# Fitting a nanobody to a Helicobacter GP-PDE domain-containing protein

An arginine flanked by phenylalanines marked the site on this target, a GP-PDE domain-containing protein from Helicobacter. It placed a positive charge on a largely hydrophobic helical surface, close to a polar loop. All structures and binding outcomes described here were computed predictions, and none came from an assay.

Target sequence: MIIIGYYPIVSESFSKISDIEGIDNTQGLVWFDSSDDKMFFLSRFCLQNNVPYAVKIENIKDLLIYANLKAKYVLLQKSPEKYQKIAETYLLDTKILYIIEEIEEIEEIAKMGIDGVIFEQVLC

Starting nanobody: EVQLVESGGGLVQPGGSLRLSCAASGFTFSEYWMYWVRQAPGKGLEWVATIETDENNKYYVDSVKGRFTISRDNAKKSLYLQMNSLRAEDTAVYYCARYFVERGLETGDPVIKLYRGQGTLVTVSS

This is the structural model for those sequences.
């Protein structure tokens, strides 16, 4: 299970962007809300430049689209088990991260077989 | 060495037009997305327009849509910005730009950097 943002585990840093102007001097793994990815400009920019990125999504359609656009992660707030079943059915390389607030949530998410968790504080 | 040299700026009245040019050298121009960014007096950089490698995909900030047109000539290694219906708020130094990604040797973490030329001043005033 991937665990992002819990000491003492070394994990990736995340940098939020909401438009092209936020890209300059961005370091670490870029992430954005799918609603901010107008015409897939941000995702296609990352793909073109071999920049690993994550996207916060609200539906299964976006999981499939962003997997084809080579997103490293998708970030979920709800129903991670439904998304995980789809990702496994189609053998997607994109990993699912469920957003959590407390370490105690990990055990329940691990029982669902979810790829990973990310602490909400990493996304702020 | 990568070089971007902008030209074509000047003083123009509101409603007027200008065409900016950018001469590129030191890299394979046809393989890179190209950008125009601008900086108004006392303000930060604002993205204006982007063109992909093949001219078929162009993107604009909302404030310039329908007035500005980005274009490129890969054979001449040149980028252009046609600016029509200019407004006072378009007054800025305009930069031709590209992005590149650096990676840390120890971590491999990408850092996205903007490379731009020295710019050309566009002043829109009565």
């Amino acid at each position: 299970m991937i665990i992002i943002g819990y000491y003492p585990i070394v994990s990736e840093s995340f940098s939020k962007i909401s438009d092209i102007e936020g890209i300059d001097n961005t370091q670490g793994l870029v992430w954005f809300d799918s609603s901010d990815d107008k015409m897939f400009f941000l995702s296609r920019f990352c793909l073109q430049n071999n920049v690993p990125y994550a996207v916060k999504i609200e539906n299964i359609k976006d999981l499939l689209i962003y997997a084809n656009l080579k997103a490293k992660y998708v970030l979920l707030q709800k129903s991670p088990e439904k998304y995980q079943k789809i990702a496994e059915t189609y053998l997607l390389d994109t990993k699912i991260l469920y957003i959590i607030e407390e370490i105690e949530e990990i055990e329940e998410i691990a029982k669902m077989g979810i790829d990973g968790v990310i602490f909400e504080q990493v996304l702020c | 060495e990568v070089q971007l040299v902008e030209s074509g700026g000047g003083l123009v009245q509101p409603g007027g037009s200008l065409r900016l040019s950018c001469a590129a050298s030191g890299f394979t121009f046809s393989e890179y997305w190209m950008y125009w960014v601008r900086q108004a007096p006392g303000k930060g950089l604002e993205w204006v327009a982007t063109i992909e490698t093949d001219e078929n995909n162009k993107y604009y900030v909302d404030s310039v849509k329908g007035r500005f047109t980005i274009s490129r000539d890969n054979a001449k290694k040149s980028l252009y910005l046609q600016m029509n219906s200019l407004r006072a708020e378009d007054t800025a130094v305009y930069y031709c730009a590209r992005y590149f990604v650096e990676r840390g040797l120890e971590t491999g973490d990408p850092v996205i950097k903007l490379y731009r030329g020295q710019g050309t001043l566009v002043t829109v005033s009565s």

In the starting model, binder W33 lay against target F41, R44, F45 and Q48, while binder E52 formed a salt bridge with R44. The nanobody's third binding loop, CDR3, ran along target residues D24 to G28. Each mutant was made from, and compared with, the best design so far, called the template.

## The helical face and the neighbouring loop

Y35I/V111W, in CDR1 and CDR3, was predicted to be damaging. Binder Y35 had rested on target F45, and V111 on target Q27. The mutant could not be placed reliably, so lost aromatic packing and crowding by tryptophan were only possible explanations.

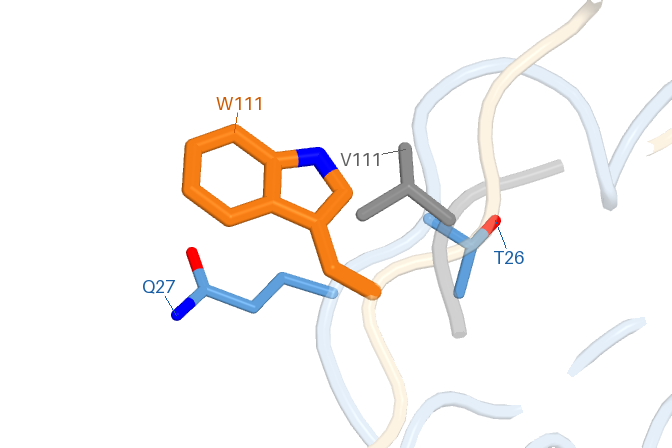
V111W is shown near target T26 and Q27, with the old side chain gray, the new one orange and target residues blue. In every panel, a dashed line is a polar contact in that particular model; the text goes by what most predictions agree on, which may be fewer bonds.

E52R, in CDR2, made the nanobody less likely to bind, by the model. It replaced the salt-bridge partner of target R44 with another positive charge. Repulsion was a plausible cause, although no dependable pose emerged to support it.

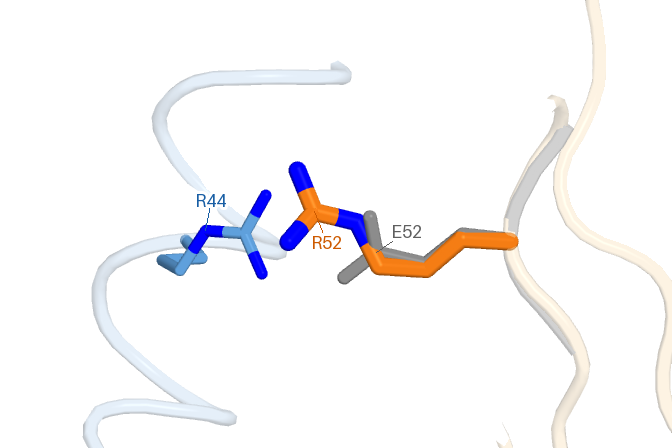
E52R is shown beside target R44, with the mutant laid onto the earlier design's pose.

With P110N, in CDR3, the modelled interface improved, and the mutant became the template. Proline had touched target P52 and made a backbone hydrogen bond with G28. Asparagine instead packed against target I23, paired its backbone with N25 and T26, and also hydrogen-bonded to T26. Unlike proline, it can donate hydrogen bonds, which may have favored this arrangement. The pose shifted: binder V101 gained target I23, F45 and N49, while binder Y35 left F45.

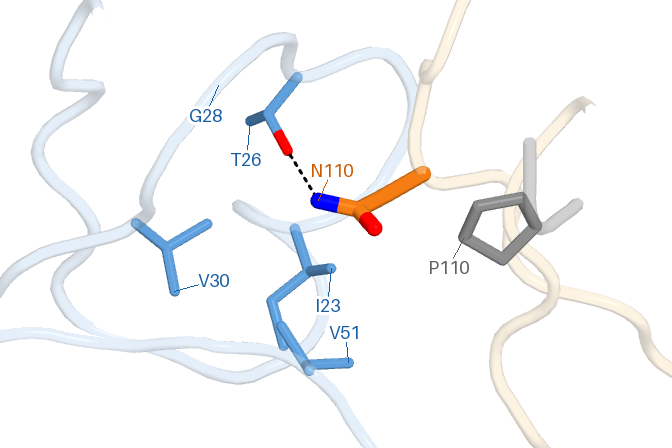
P110N is shown among target I23, T26, G28, V30 and V51, with the old binder laid onto the new pose.

The predicted effect of N57Y/Y59M, both in CDR2, was negative. Binder N57 had only grazed target R44, whereas tyrosine leaned on it. M59 kept the old contact with target F41 and added M39. These gains did not explain the decline, though an aromatic ring at 59 may have suited F41 better than a flexible chain.

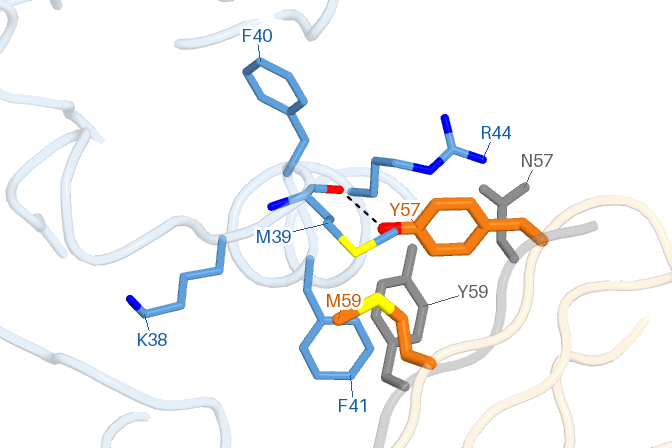
N57Y/Y59M is shown with target K38, M39, F40, F41 and R44.

## CDR3 along the polar loop

D109L/L114E was predicted to be advantageous and was carried forward. Binder D109 had hydrogen-bonded to target Q27, while leucine settled against N25. Position 114 had no lasting contact before or after. Elsewhere, binder G108 gained a backbone bond with target G28, R103 reached target P52, and Y59 regained target M39. CDR3 may have become better seated, but neither edit could be credited alone.

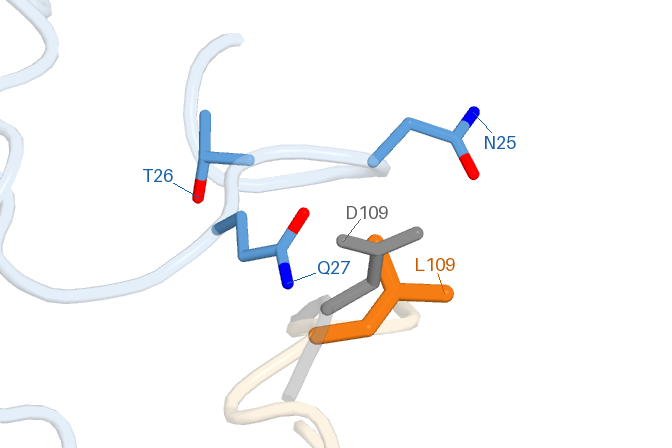
D109L is shown beside target N25, T26 and Q27.

I112N made binding far less likely, by the model. Isoleucine had lain against target E21 and D24, with its backbone bonded to D24. The mutant had no trustworthy pose, suggesting that this template relied on the nonpolar side chain to hold CDR3 in place.

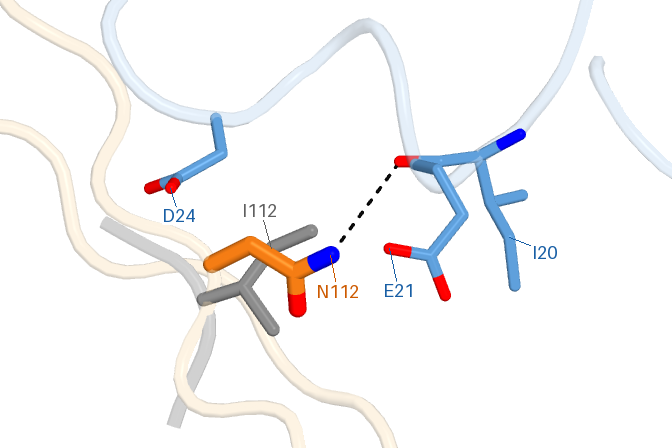
I112N is shown with target I20, E21 and D24.

With T107I, the modelled interface deteriorated sharply. The backbone of binder T107 had hydrogen-bonded to target Q27, but isoleucine found no stable partner. Binder R103 also lost target P52, although L109 picked up Q27. Since the lost bond came from the backbone, replacing the small polar side chain probably acted through loop shape.

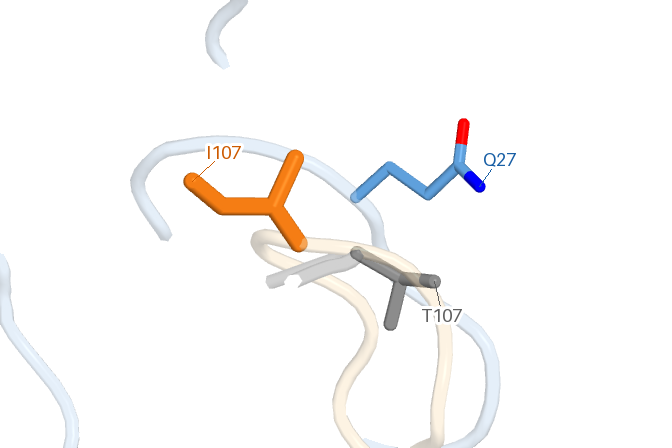
T107I is shown next to target Q27.

## The rim and the CDR3 contact strip

Y32N/N56S, in CDR1 and CDR2, had a positive predicted effect, and both edits entered the template. Neither position consistently touched the target before or after, so the contacts left this gain unexplained.

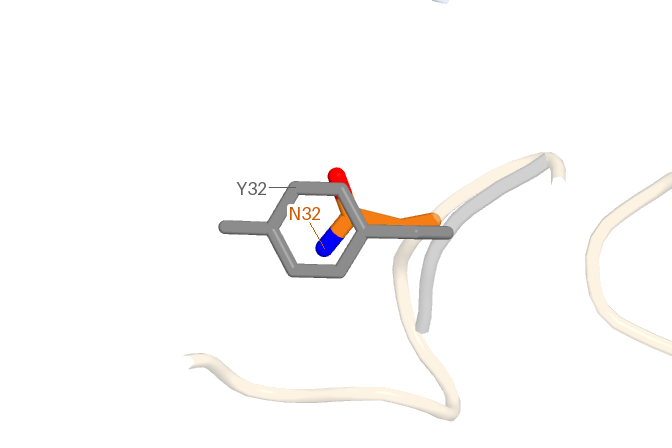
Y32N is shown with no target residue close enough to be drawn.

E55G/L105P/I112N, spanning CDR2 and CDR3, was predicted to be severely damaging. Positions 55 and 105 lacked persistent contacts in either form, and N112 lost isoleucine's hold on target E21 and D24. The nanobody shifted. Binder Y99 gained target I20 and F45, and W33 bonded to target Q48, but binder E31 lost its bond to Q48, and V101 lost its I23 packing and N49 bond. Glycine and proline both alter backbone flexibility, so any of the edits could have contributed.

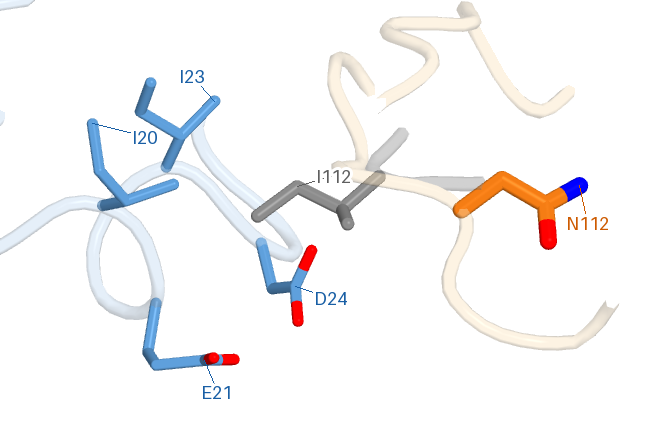
I112N is shown among target I20, E21, I23 and D24.

Y59M/N110W was less likely to bind, by the model. Methionine kept target F41 but lost M39. Tryptophan retained I23 and the backbone pairing with target N25 and T26, spread onto Q27, V51 and P52, and traded asparagine's extra T26 bond for one to the G28 backbone. Meanwhile, binder R103 lost P52 and T107 lost its Q27 bond. The large ring may have displaced its neighbours, though Y59M could also have been responsible.

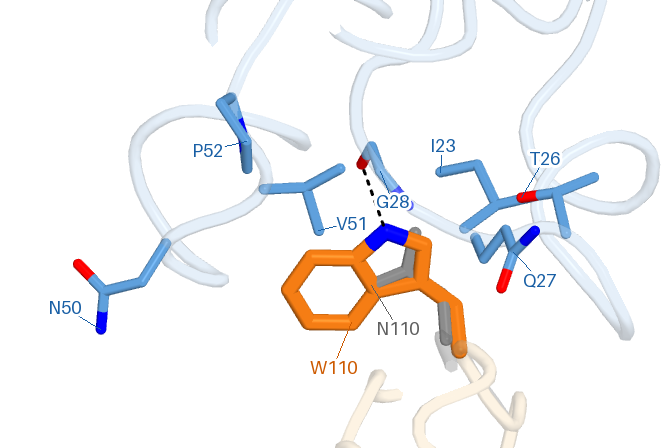
N110W is shown with target I23, T26, Q27, G28, N50, V51 and P52.

With G104D/L105P/I112N, all in CDR3, the modelled interface improved, giving a new template. Positions 104 and 105 still had no regular target partner. N112 gave up target E21 but kept the packing and backbone bond with D24, and now hydrogen-bonded to the backbones of I20 and D24, a role well suited to an amide. Binder Y99 gained target I20 and F45.

This mutant differed from E55G/L105P/I112N only in keeping E55 and carrying D104. Asparagine's usefulness therefore seemed to depend on residues outside the contact surface, perhaps through loop conformation.

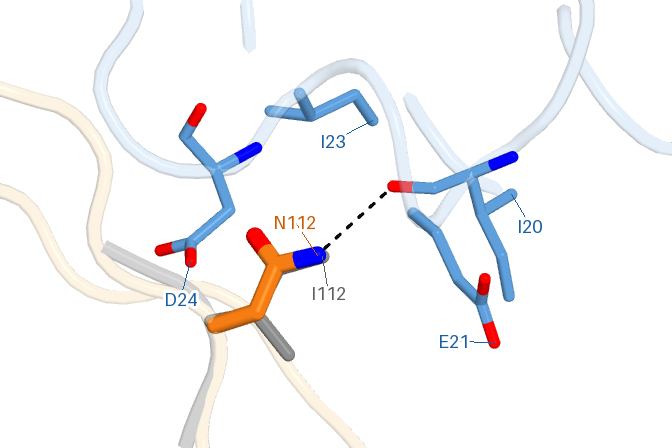
I112N is shown alongside target I20, E21, I23 and D24.

## Aromatic residues facing the helices

The predicted effect of Y59W/Y99W, in CDR2 and CDR3, was negative. Both tryptophans kept the tyrosines' partners. W59 added target R44 and a bond to the M39 backbone, while W99 added target E21. The contacts offered no clear reason for the decline, although the larger rings may have fitted less comfortably.

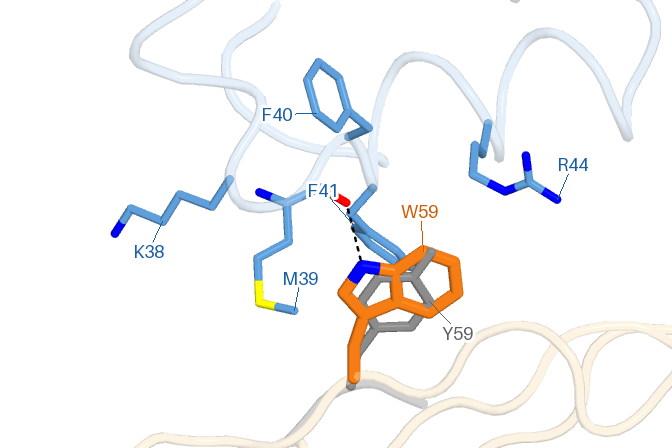
Y59W is shown against target K38, M39, F40, F41 and R44.

E31L/W33Y/R103H, in CDR1 and CDR3, was predicted to be highly damaging. L31 preserved the backbone bond to target Q48. Y33 still covered target F41, F45 and Q48, but exchanged packing on R44 for a bond to its backbone. H103 lay against target N50 and P52, whereas arginine had merely brushed G28. Losing tryptophan's broad surface was a plausible cost, but that edit was never tested alone.

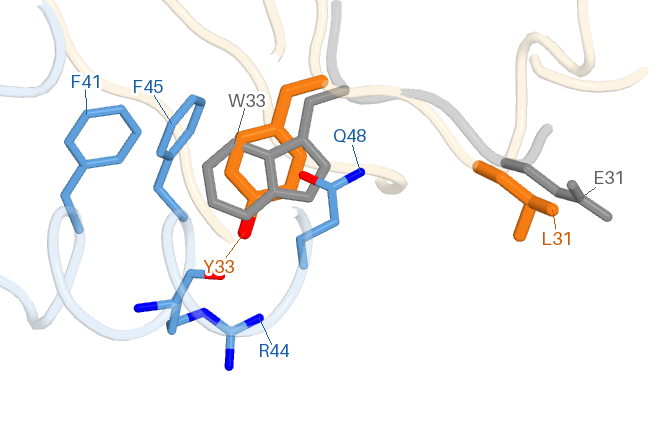
E31L/W33Y is shown with target F41, R44, F45 and Q48.

## CDR3 between the helices and the loop

With Y99N/N110F/N112I, the modelled interface deteriorated. N99 lost tyrosine's contacts with target I20 and F45. F110 kept I23 and the backbone pairing, and reached target V51 and P52, but lacked the extra T26 bond. I112 regained target E21 while surrendering the bonds to the I20 and D24 backbones. The added nonpolar contacts apparently did not repay these losses.

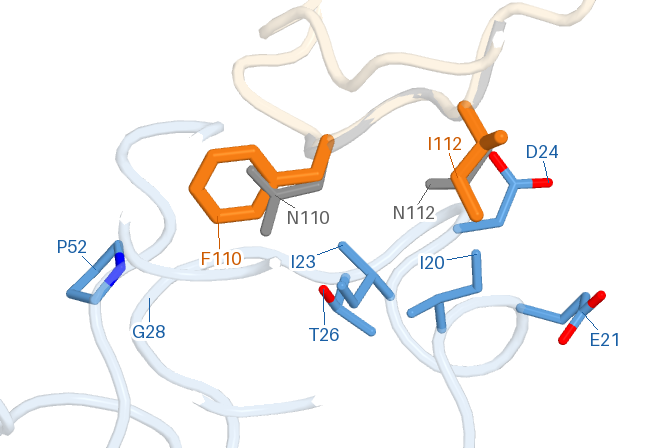
N110F/N112I is shown among target I20, E21, I23, D24, T26, G28 and P52.

L109E/N112I had a strongly negative predicted effect. Binder residue 109 moved from target Q27 to N25. Isoleucine again touched E21 but could not supply asparagine's side-chain bonds, and binder Y99 came away from target I20 and F45. This was consistent with N112 supporting the local packing, although the new charge at 109 may also have mattered.

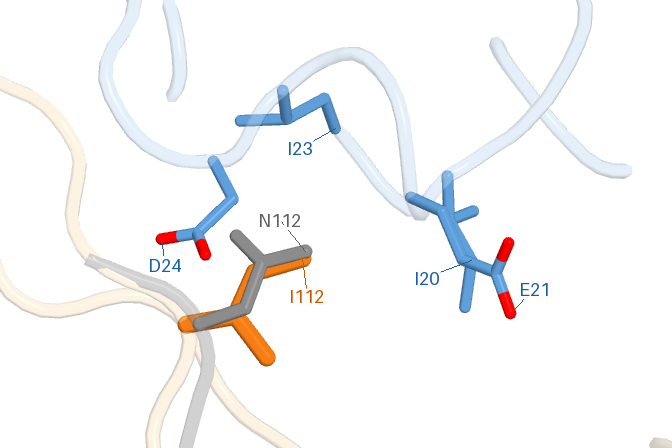
N112I is shown near target I20, E21, I23 and D24.

V101S/L109S left the nanobody much less likely to bind, by the model. Valine had nestled among target I23, F45, N49 and V51, and leucine had rested on Q27. Neither serine held a contact. The pose changed, bringing binder Y35 and V37 onto the target, while binder N110 lost target I23 and its backbone bond with N25. Small polar side chains probably could not replace the hydrophobic anchoring.

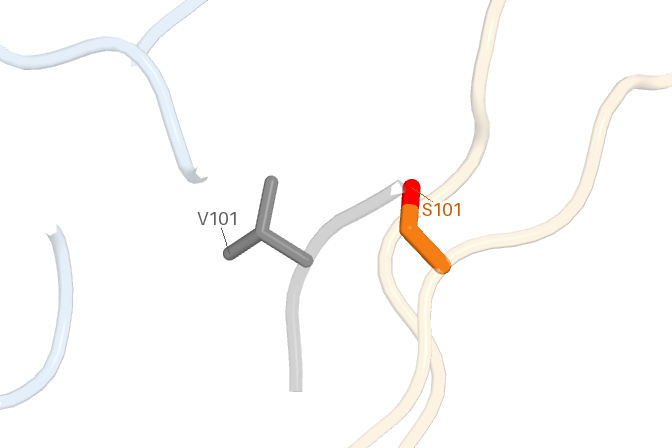
V101S is shown with the old binder laid onto the new pose and no target residue near enough to be drawn.

## The whole interface

The best design was the template produced by G104D/L105P/I112N. It carried Y32N/N56S/G104D/L105P/D109L/P110N/I112N/L114E, had a confidently predicted interface and was, by the model, far more likely to bind than the starting nanobody.

Final nanobody: EVQLVESGGGLVQPGGSLRLSCAASGFTFSENWMYWVRQAPGKGLEWVATIETDESNKYYVDSVKGRFTISRDNAKKSLYLQMNSLRAEDTAVYYCARYFVERDPETGLNVNKEYRGQGTLVTVSS

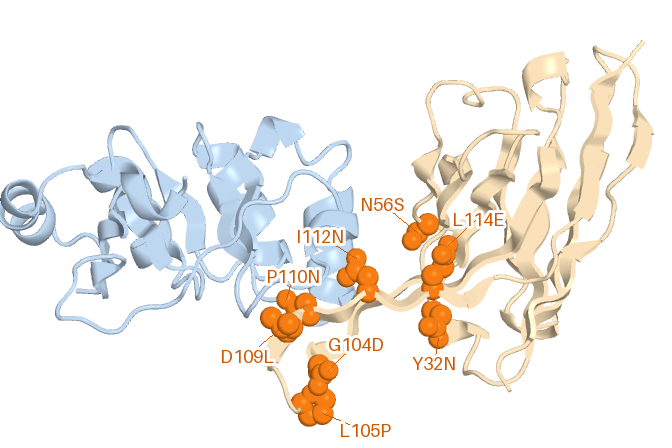
The final complex is shown with the target pale blue, the binder pale orange and side chains that differ from the start as orange spheres.

On the target's helical face, the predictions favored binder W33 spanning F41, R44, F45 and Q48, an acidic E52 opposite R44, and T50 and Y59 against F41. They also favored binder Y99 over target I20 and F45, and a compact hydrophobic V101 among I23, F45 and V51.

Along the target's polar loop, they favored T107 and L109 beside Q27, and hydrogen-bonding asparagines at binder positions 110 and 112. The preference at 112 was conditional, appearing only alongside E55, D104 and P105.

The predictions disfavored a positive charge facing target R44 and isoleucine at binder position 107. With less certainty, because the edits came in combinations, they also argued against shrinking W33, replacing Y59 or Y99, putting serines at 101 and 109, or placing a bulky aromatic at 110, even where the new side chain touched more of the target.